The binder covered a patch of LAMTOR5, a subunit of the Ragulator complex, where the end of a helix runs into a proline-bearing loop beside several strands and their adjoining loops. This surface offered nonpolar side chains and exposed backbone, with charged and polar residues among them.

Target sequence: MEAALEQHLEDTMKNPSIVGVLCTDSQGLSLGCCGSLSDKHAGVISILPQYAAKLTSDPTDVPVVCLESDNGIVMIQKHDHLTVAVHKVTS

Starting nanobody (VHH) sequence: QLQLVESGGGLVQAGGSMRLSCAASGTVDFLQAGWHRQAPGKQRELVAKIVLDWILYDDSVKGRFTISRDNTKNTVYLQMNSLKVEDTAVYYCAAVDSSDPNRLYWGQGTQVTVSS

Backbone model:
């Protein structure tokens, strides 16, 4: 349900180290976003773990893509038909 | 190193208003700024957060509290209206400067006491 997803994303944003969150479907459609991540990021975020999966030979090893930069860390993980990205800063 | 100093706290009667300020020690472009509070015996909890143009309020304060920032003054504000006794807590400012987003800074806190 869309309201339940939005509440979950907002709950995630309550962590003071988290500055953005985005959830997309398998086709790159934004299902919800908060903070520093927006709908325009959904396409790229949905694709990254799909390409990263080509680097693993173990089908039980679901890759998490971590983009570390001067702007913090964006962690991207695919769960079934959903891809979730979290933009985190360190303390 | 960025230092955050809260001010504006104190004693107020229920139904009253109060404005908290959080001043940064230097020039800052806030990527994120927020207010948290901690009542005795409870965990510190988010009150309000602003990230770029996005704003989140805890359900308990929606419609009563307003977060804002003024980057030209390096200051974040929390306007608190229709105060309730359950708003009594130490209020902490937290911020991330966009020029150093790997650092989350906290202020020392300011006491807000709402009497019935």
């Amino acid at each position: 349900m869309e309201a339940a997803l939005e509440q979950h994303l907002e709950d995630t944003m309550k962590n003071p180290s988290i500055v953005g969150v985005l959830c997309t479907d398998s086709q790159g459609l934004s299902l919800g976003c908060c903070g520093s991540l927006s709908d325009k990021h959904a396409g790229v975020i949905s694709i990254l773990p799909q390409y990263a999966a080509k680097l693993t030979s173990d089908p039980t090893d679901v890759p998490v893509v971590c983009l570390e930069s001067d702007n913090g860390i964006v962690m991207i993980q695919k769960h079934d038909h959903l891809t979730v990205a979290v933009h985190k800063v360190t303390s | 190193q960025l230092q955050l100093v809260e001010s504006g706290g104190g004693l107020v009667q229920a139904g009253g208003s109060m404005r908290l300020s959080c001043a940064a020690s230097g020039t800052v472009d806030f990527l994120q700024a927020g207010w948290h509070r901690q009542a005795p015996g409870k965990q510190r909890e988010l009150v309000a957060k602003i990230v770029l143009d996005w704003i989140l309020y805890d359900d308990s304060v929606k419609g009563r509290f307003t977060i804002s920032r003024d980057n030209t003054k390096n200051t974040v504000y929390l306007q608190m209206n229709s105060l309730k006794v359950e708003d009594t807590a130490v209020y902490y400012c937290a911020a991330v400067d966009s020029s150093d987003p790997n650092r989350l800074y906290w202020g020392q806190g300011t006491q807000v006491t709402v009497s019935s």

Every structure and every effect on binding described here came from a computer prediction, and none was measured. Residues are numbered sequentially along each chain, without an antibody numbering scheme. Each candidate was made from, and compared with, the best design so far, called the parent.

The first candidate changed Lys49 to Ile and Val51 to Phe in the binder's CDR2. Lys49 had hydrogen-bonded to the backbone of target Met13, Asn15 and Ile18, while Val51 lay against target Val19, Gly35 and Ser36. The pair was predicted to be strongly deleterious, and no reliable binding pose emerged. Isoleucine cannot donate side-chain hydrogen bonds and phenylalanine may have been too bulky, so either could have been responsible.

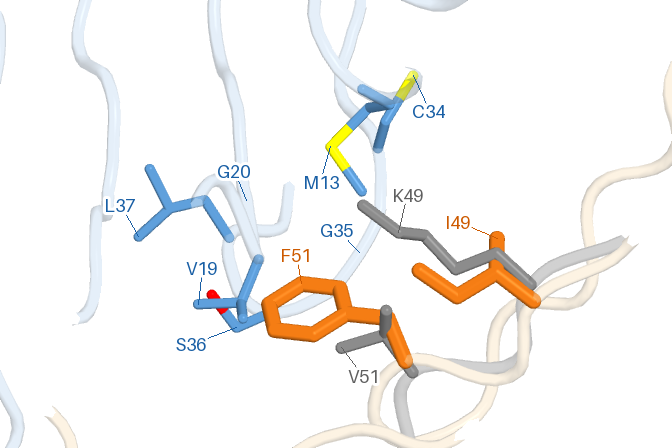
Lys49 to Ile and Val51 to Phe are laid onto the parent's pose, with old side chains gray, new ones orange and target residues, including Met13, Val19 and Gly35, blue. Throughout, dashed lines are the polar contacts of just the one model drawn; some don't hold up in repeat predictions, and the text doesn't count them.

Next came Trp54 to Met, at a CDR2 position whose ring had rested on target Met13, Cys34 and Gly35. This single substitution was predicted to be highly deleterious, leaving the binder's placement uncertain. Glycine leaves the backbone accessible to a flat ring, and a slender, flexible methionine probably could not cover the same area.

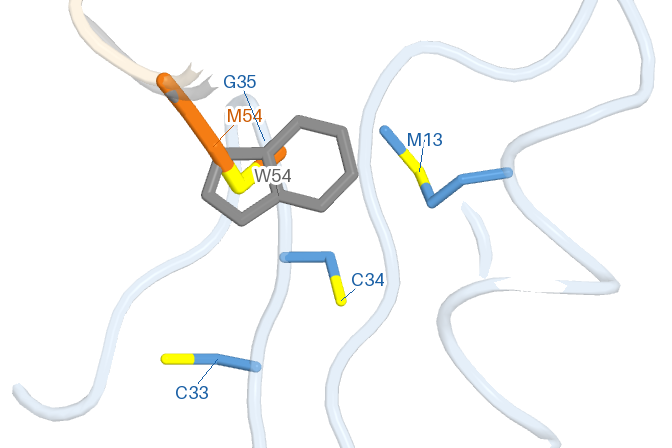
Trp54 to Met is overlaid on the parent's pose beside target Met13, Cys34 and Gly35.

The third candidate combined Gln32 to Tyr in CDR1 with Asp58 to Tyr in CDR2. Gln32 had hydrogen-bonded to the backbone of target Pro16 and touched Val19, whereas Asp58 only grazed target Lys14. The predicted effect was strongly deleterious, with no dependable model of the complex. Gln32 had more contacts to lose, but the two substitutions were not tested apart.

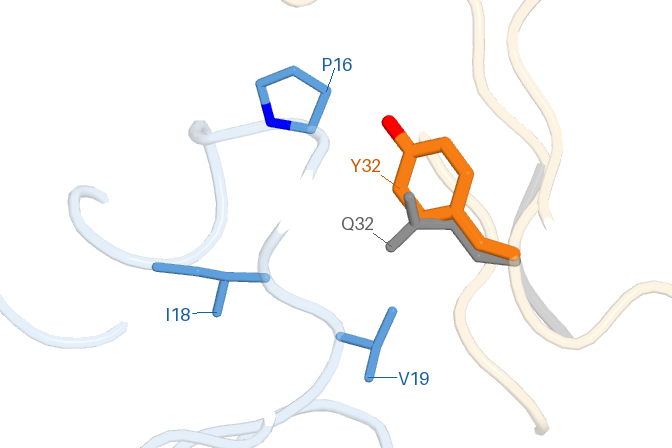
Gln32 to Tyr is placed on the parent's pose near target Pro16, Ile18 and Val19.

In CDR3, Val96 to Lys replaced a side chain that had leaned on target Val89. It was predicted to be severely deleterious, and the binder could no longer be positioned with confidence. A long, charged side chain was probably a poor match for a contact between two valines, since burying a charge costs it its surrounding water.

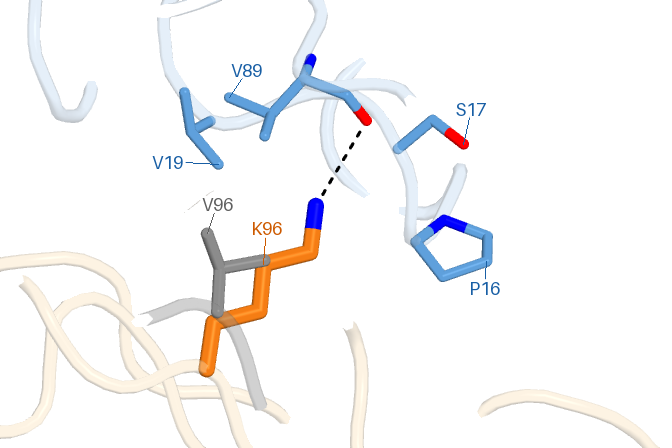
Val96 to Lys appears with target Pro16, Ser17, Val19 and Val89.

Another candidate paired Trp54 to Phe with Leu56 to Lys in CDR2. The tryptophan had covered target Met13, Cys34 and Gly35, and the leucine had touched target Glu10. Together the substitutions were predicted to be strongly deleterious, and they yielded no trustworthy pose. Lysine can pair with glutamate, but any such attraction apparently failed to make up for a smaller ring and the loss of leucine's nonpolar surface.

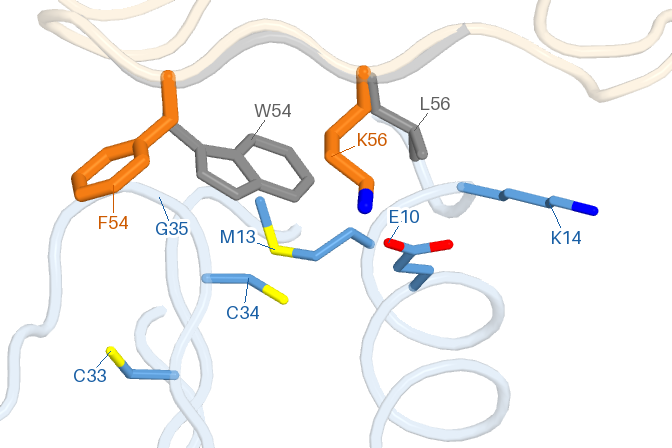
Trp54 to Phe and Leu56 to Lys are superimposed on the parent's pose by target Glu10, Met13, Cys34 and Gly35.

The sixth candidate carried Pro101 to Ala and Leu104 to Ile, both in CDR3. Pro101 had sat against target Asp70 and Asn71, and Leu104 against target Pro16. This combination was predicted to be strongly beneficial, and it became the parent. Ala101 formed a backbone-to-backbone hydrogen bond with target Asp70 and still touched Asn71, while Ile104 reached target Ser17 and Val89 as well as Pro16. Elsewhere, binder Leu31 met target Val19, and the backbone of binder Asn102 lost its hydrogen bond to target Thr90. Replacing proline frees the backbone and restores an amide hydrogen, which may have let the loop settle better, although this candidate alone could not apportion the credit.

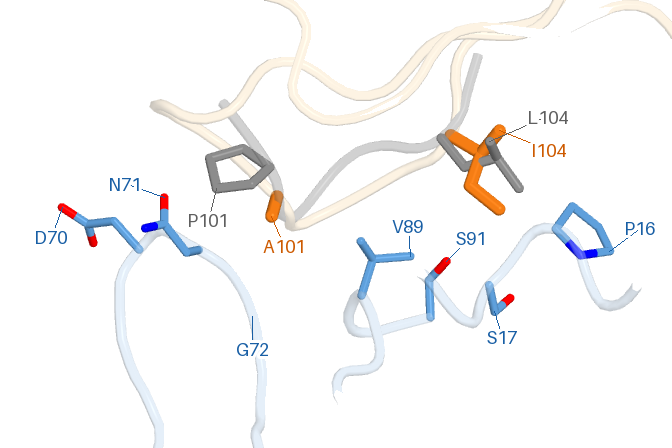
Pro101 to Ala and Leu104 to Ile are shown among target Pro16, Ser17, Asp70, Asn71 and Val89.

On this parent, Leu31 to Trp in CDR1 was tried with Trp54 to Val. Leu31 had contacted target Val19, and Trp54 still spanned target Met13, Cys34 and Gly35. The result was predicted to be highly deleterious, with no well-defined pose. Crowding at binder position 31, lost coverage at 54, or both could account for it.

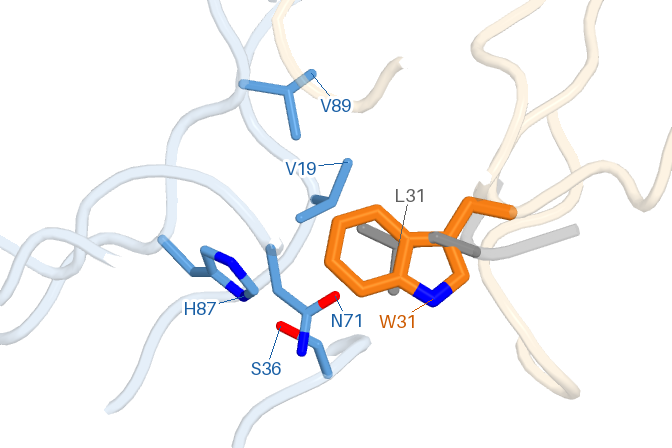
Leu31 to Trp is drawn near target Val19, His87 and Val89.

Ile104 to Leu then restored the original residue where isoleucine had touched target Pro16, Ser17 and Val89. The reversal was predicted to be beneficial and was carried forward. Leu104 contacted only Pro16, and binder Asn102 lost a hydrogen bond to target Thr90, so the contacts did not explain the gain. The new parent differed from the start only by Pro101 to Ala, which identified that substitution as the source of the earlier improvement. A favorable pair can thus conceal an unfavorable member.

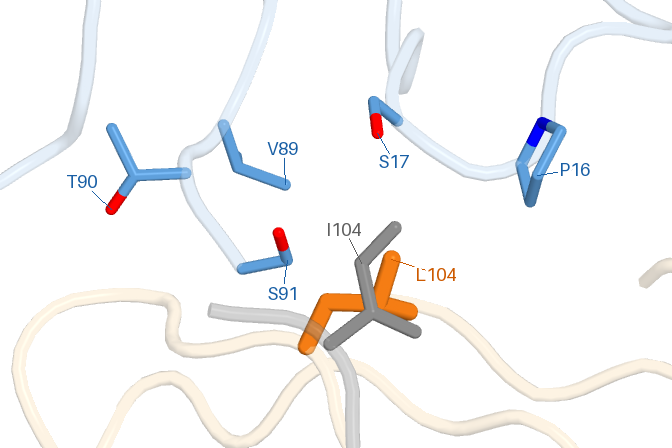
Ile104 to Leu is seen beside target Pro16, Ser17 and Val89.

The ninth candidate joined Gln32 to Leu with Trp54 to Tyr. Gln32 had bonded to the backbone of target Pro16 and touched Val19, while Trp54 lay over target Met13, Cys34 and Gly35. A strongly deleterious effect was predicted. Leu32 kept the Val19 contact without the hydrogen bond, and Tyr54 kept the tryptophan's neighbors. Binder Leu31 lost target Val19, although binder Leu56 and Asn102 gained contacts with target Lys14 and Asp70, respectively. The missing bond or the smaller ring may have outweighed those additions.

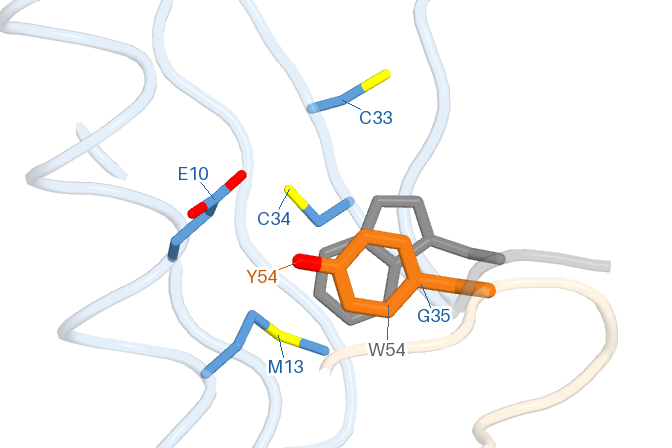
Trp54 to Tyr is pictured with target Met13, Cys34 and Gly35.

Leu104 to Val shortened the CDR3 side chain that rested on target Pro16. It was predicted to be neutral, so the parent was retained. Val104 touched target Pro16 and Val89, and the backbone of binder Ala101 gained hydrogen bonds to target Asp70 and Thr90. As with isoleucine here, extra contacts did not translate into better predicted binding.

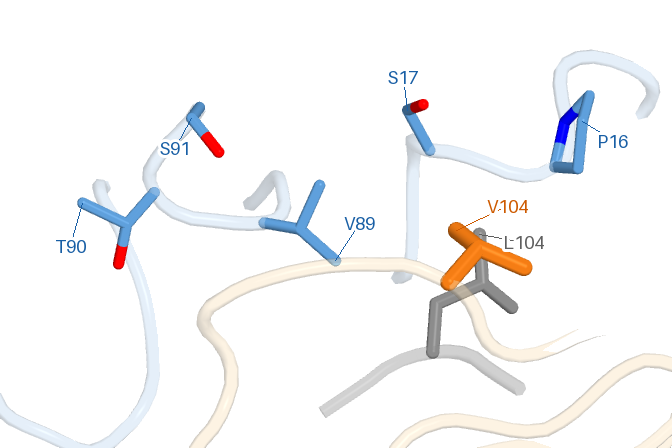
Leu104 to Val is displayed near target Pro16, Val89 and Thr90.

Leu56 to Ile moved the branch point of the CDR2 side chain that had lain against target Glu10. The prediction was strongly deleterious. Ile56 touched target Met13 instead, as did binder Lys49, while binder Trp54 lost Met13 and picked up target Cys33. Branching next to the backbone may have disturbed the seating of the nearby tryptophan, even though the substitution added no atoms.

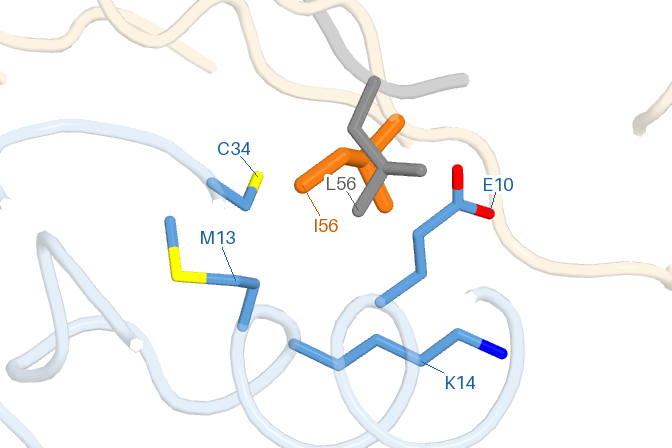
Leu56 to Ile is shown with target Glu10, Met13, Lys14 and Cys34.

The twelfth candidate changed Val51 to Thr and Trp54 to Tyr. In the parent, Val51 touched target Val19 and Gly35, and Trp54 touched target Met13, Cys34 and Gly35. The two were predicted to be highly deleterious together. Thr51 merely brushed Met13 and Gly35, and Tyr54 no longer reached Gly35. Binder Gln32 gained a hydrogen bond to the backbone of target Ile18, and binder Lys49 and Leu56 added contacts, but these apparently could not offset looser, more polar packing around the glycine.

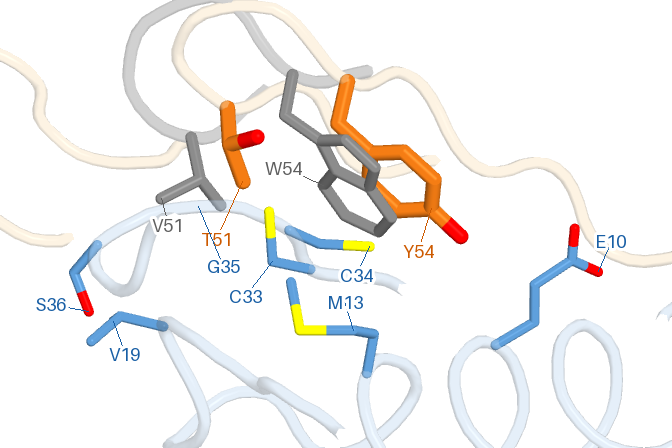
Val51 to Thr and Trp54 to Tyr appear by target Met13, Val19, Cys34 and Gly35.

Arg103 to Pro altered a CDR3 residue that had made only glancing contact with target Thr90. Its predicted effect was neutral, and it was not kept. Pro103 lay against target Val89 and Thr90. The arginine side chain probably contributed little, and the loop seemed to accept proline more readily here than at position 101.

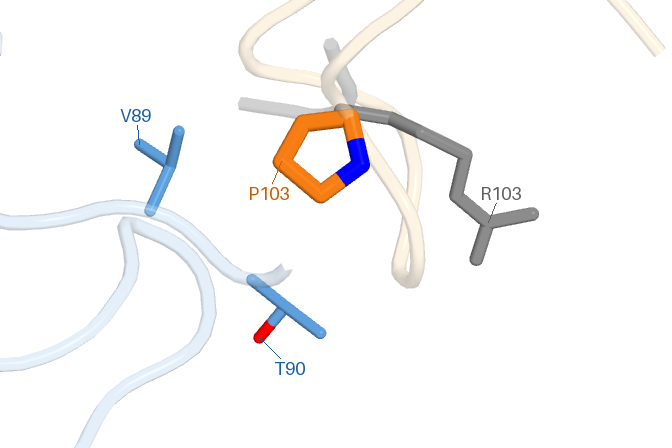
Arg103 to Pro is drawn alongside target Val89 and Thr90.

Leu31 to Phe was then combined with Ala101 to Val. Leu31 had touched target Val19, while Ala101 in this parent only skimmed target Asp70 and Asn71. The candidate was predicted to be strongly deleterious. Phe31 reached target Val19, His87 and Val89, and Val101 met target Asn71 and Val89. These broader contacts did not explain the loss, although two larger side chains converging on Val89 might have strained the fit.

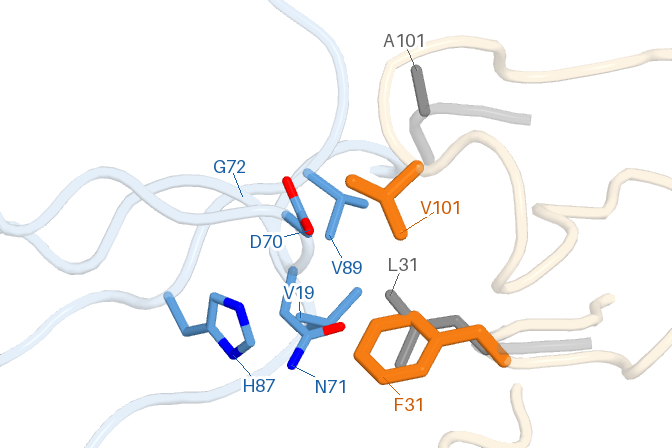
Leu31 to Phe and Ala101 to Val are shown near target Val19, Asn71, His87 and Val89, with the parent laid onto the candidate's pose.

The fifteenth candidate made the substitutions Gln32 to Ser and Lys49 to Asn. Both original residues had hydrogen-bonded to the target's backbone, Gln32 at Pro16 and Lys49 at Met13, Asn15 and Ile18. This pairing was predicted to be severely deleterious, and no convincing pose was found. The replacements were still polar, but perhaps too short to reach the same backbone groups, and asparagine also lacks lysine's charge.

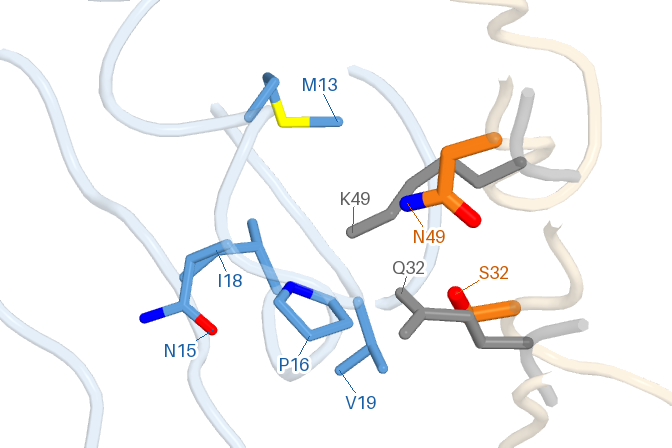
Gln32 to Ser and Lys49 to Asn are seen with target Met13, Asn15, Pro16 and Ile18.

Leu104 to Met put an unbranched side chain where leucine had met target Pro16. It was predicted to be strongly deleterious. Met104 still touched Pro16, but binder Leu31 lost target Val19, while binder Lys49 and Ala101 gained contacts with target Met13 and Val89, respectively. These scattered changes suggested a shift in the binder's seating, without clearly explaining so large a penalty.

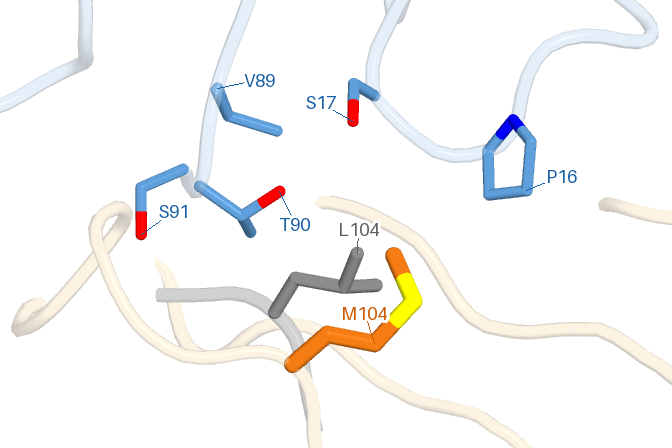
Leu104 to Met is pictured beside target Pro16, Ser17 and Val89.

A further candidate coupled Leu31 to Lys with Leu56 to Ile, replacing leucines that had touched target Val19 and Glu10, respectively. The predicted outcome was highly deleterious, and the binding pose was unresolved. Ile56 had already been unfavorable alone, though with a pose intact, so a charge beside Val19 may have added to the damage.

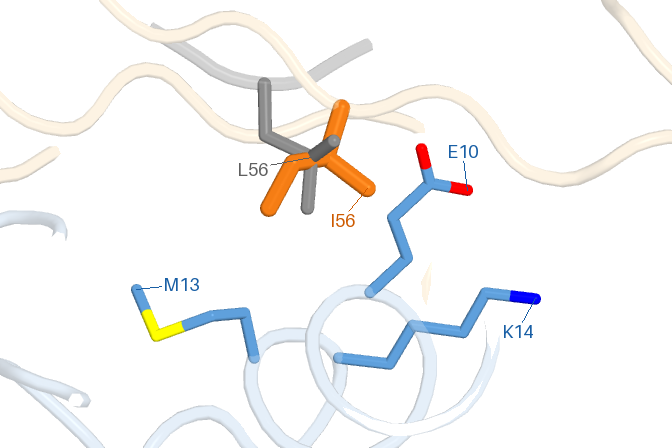
Leu56 to Ile appears next to target Glu10, Met13 and Lys14.

The best design overall was the eighth candidate, which carried only Pro101 to Ala. Its predicted binding was far better than that of the starting nanobody, and its interface was modelled with moderate confidence.

Final sequence: QLQLVESGGGLVQAGGSMRLSCAASGTVDFLQAGWHRQAPGKQRELVAKIVLDWILYDDSVKGRFTISRDNTKNTVYLQMNSLKVEDTAVYYCAAVDSSDANRLYWGQGTQVTVSS

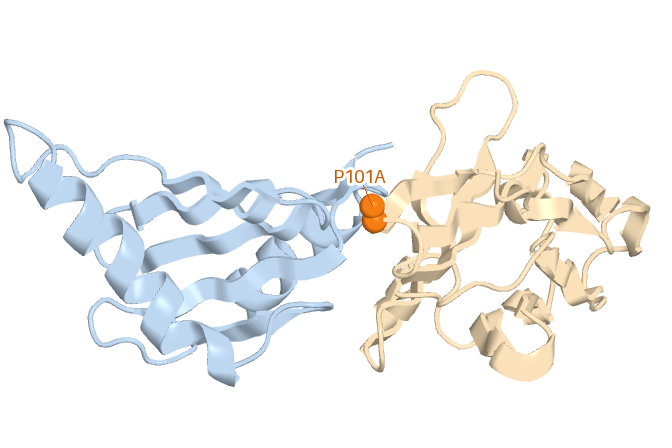
The whole final complex is shown with the target pale blue, the binder pale orange and the side chain from Pro101 to Ala as orange spheres.

Taken together, the predictions favored a binder that met the target's exposed backbone from Met13 to Ile18 with long hydrogen-bond donors, Gln32 and Lys49, although these were only ever changed alongside other residues. They also favored closely fitted nonpolar side chains. The clearest cases were binder Trp54 over target Met13, Cys34 and Gly35, binder Leu56 against target Glu10, and binder Val96 against target Val89. Paired substitutions gave weaker support for keeping binder Leu31 and Val51 on target Val19. The binder's framework also contacted the target, through His36 and Trp106 on Pro16 and Leu46 on Lys14, but these positions were never varied.

In CDR3, the predictions preferred alanine to proline at position 101, accepted arginine or proline at 103, and favored leucine or valine at 104 over isoleucine and especially methionine. They argued against shrinking Trp54, exchanging Leu56 for isoleucine or putting a charge at Val96, and, less directly, against shortening the donors or adding bulk around target Val19. Additional contacts alone were a poor guide to better predicted binding.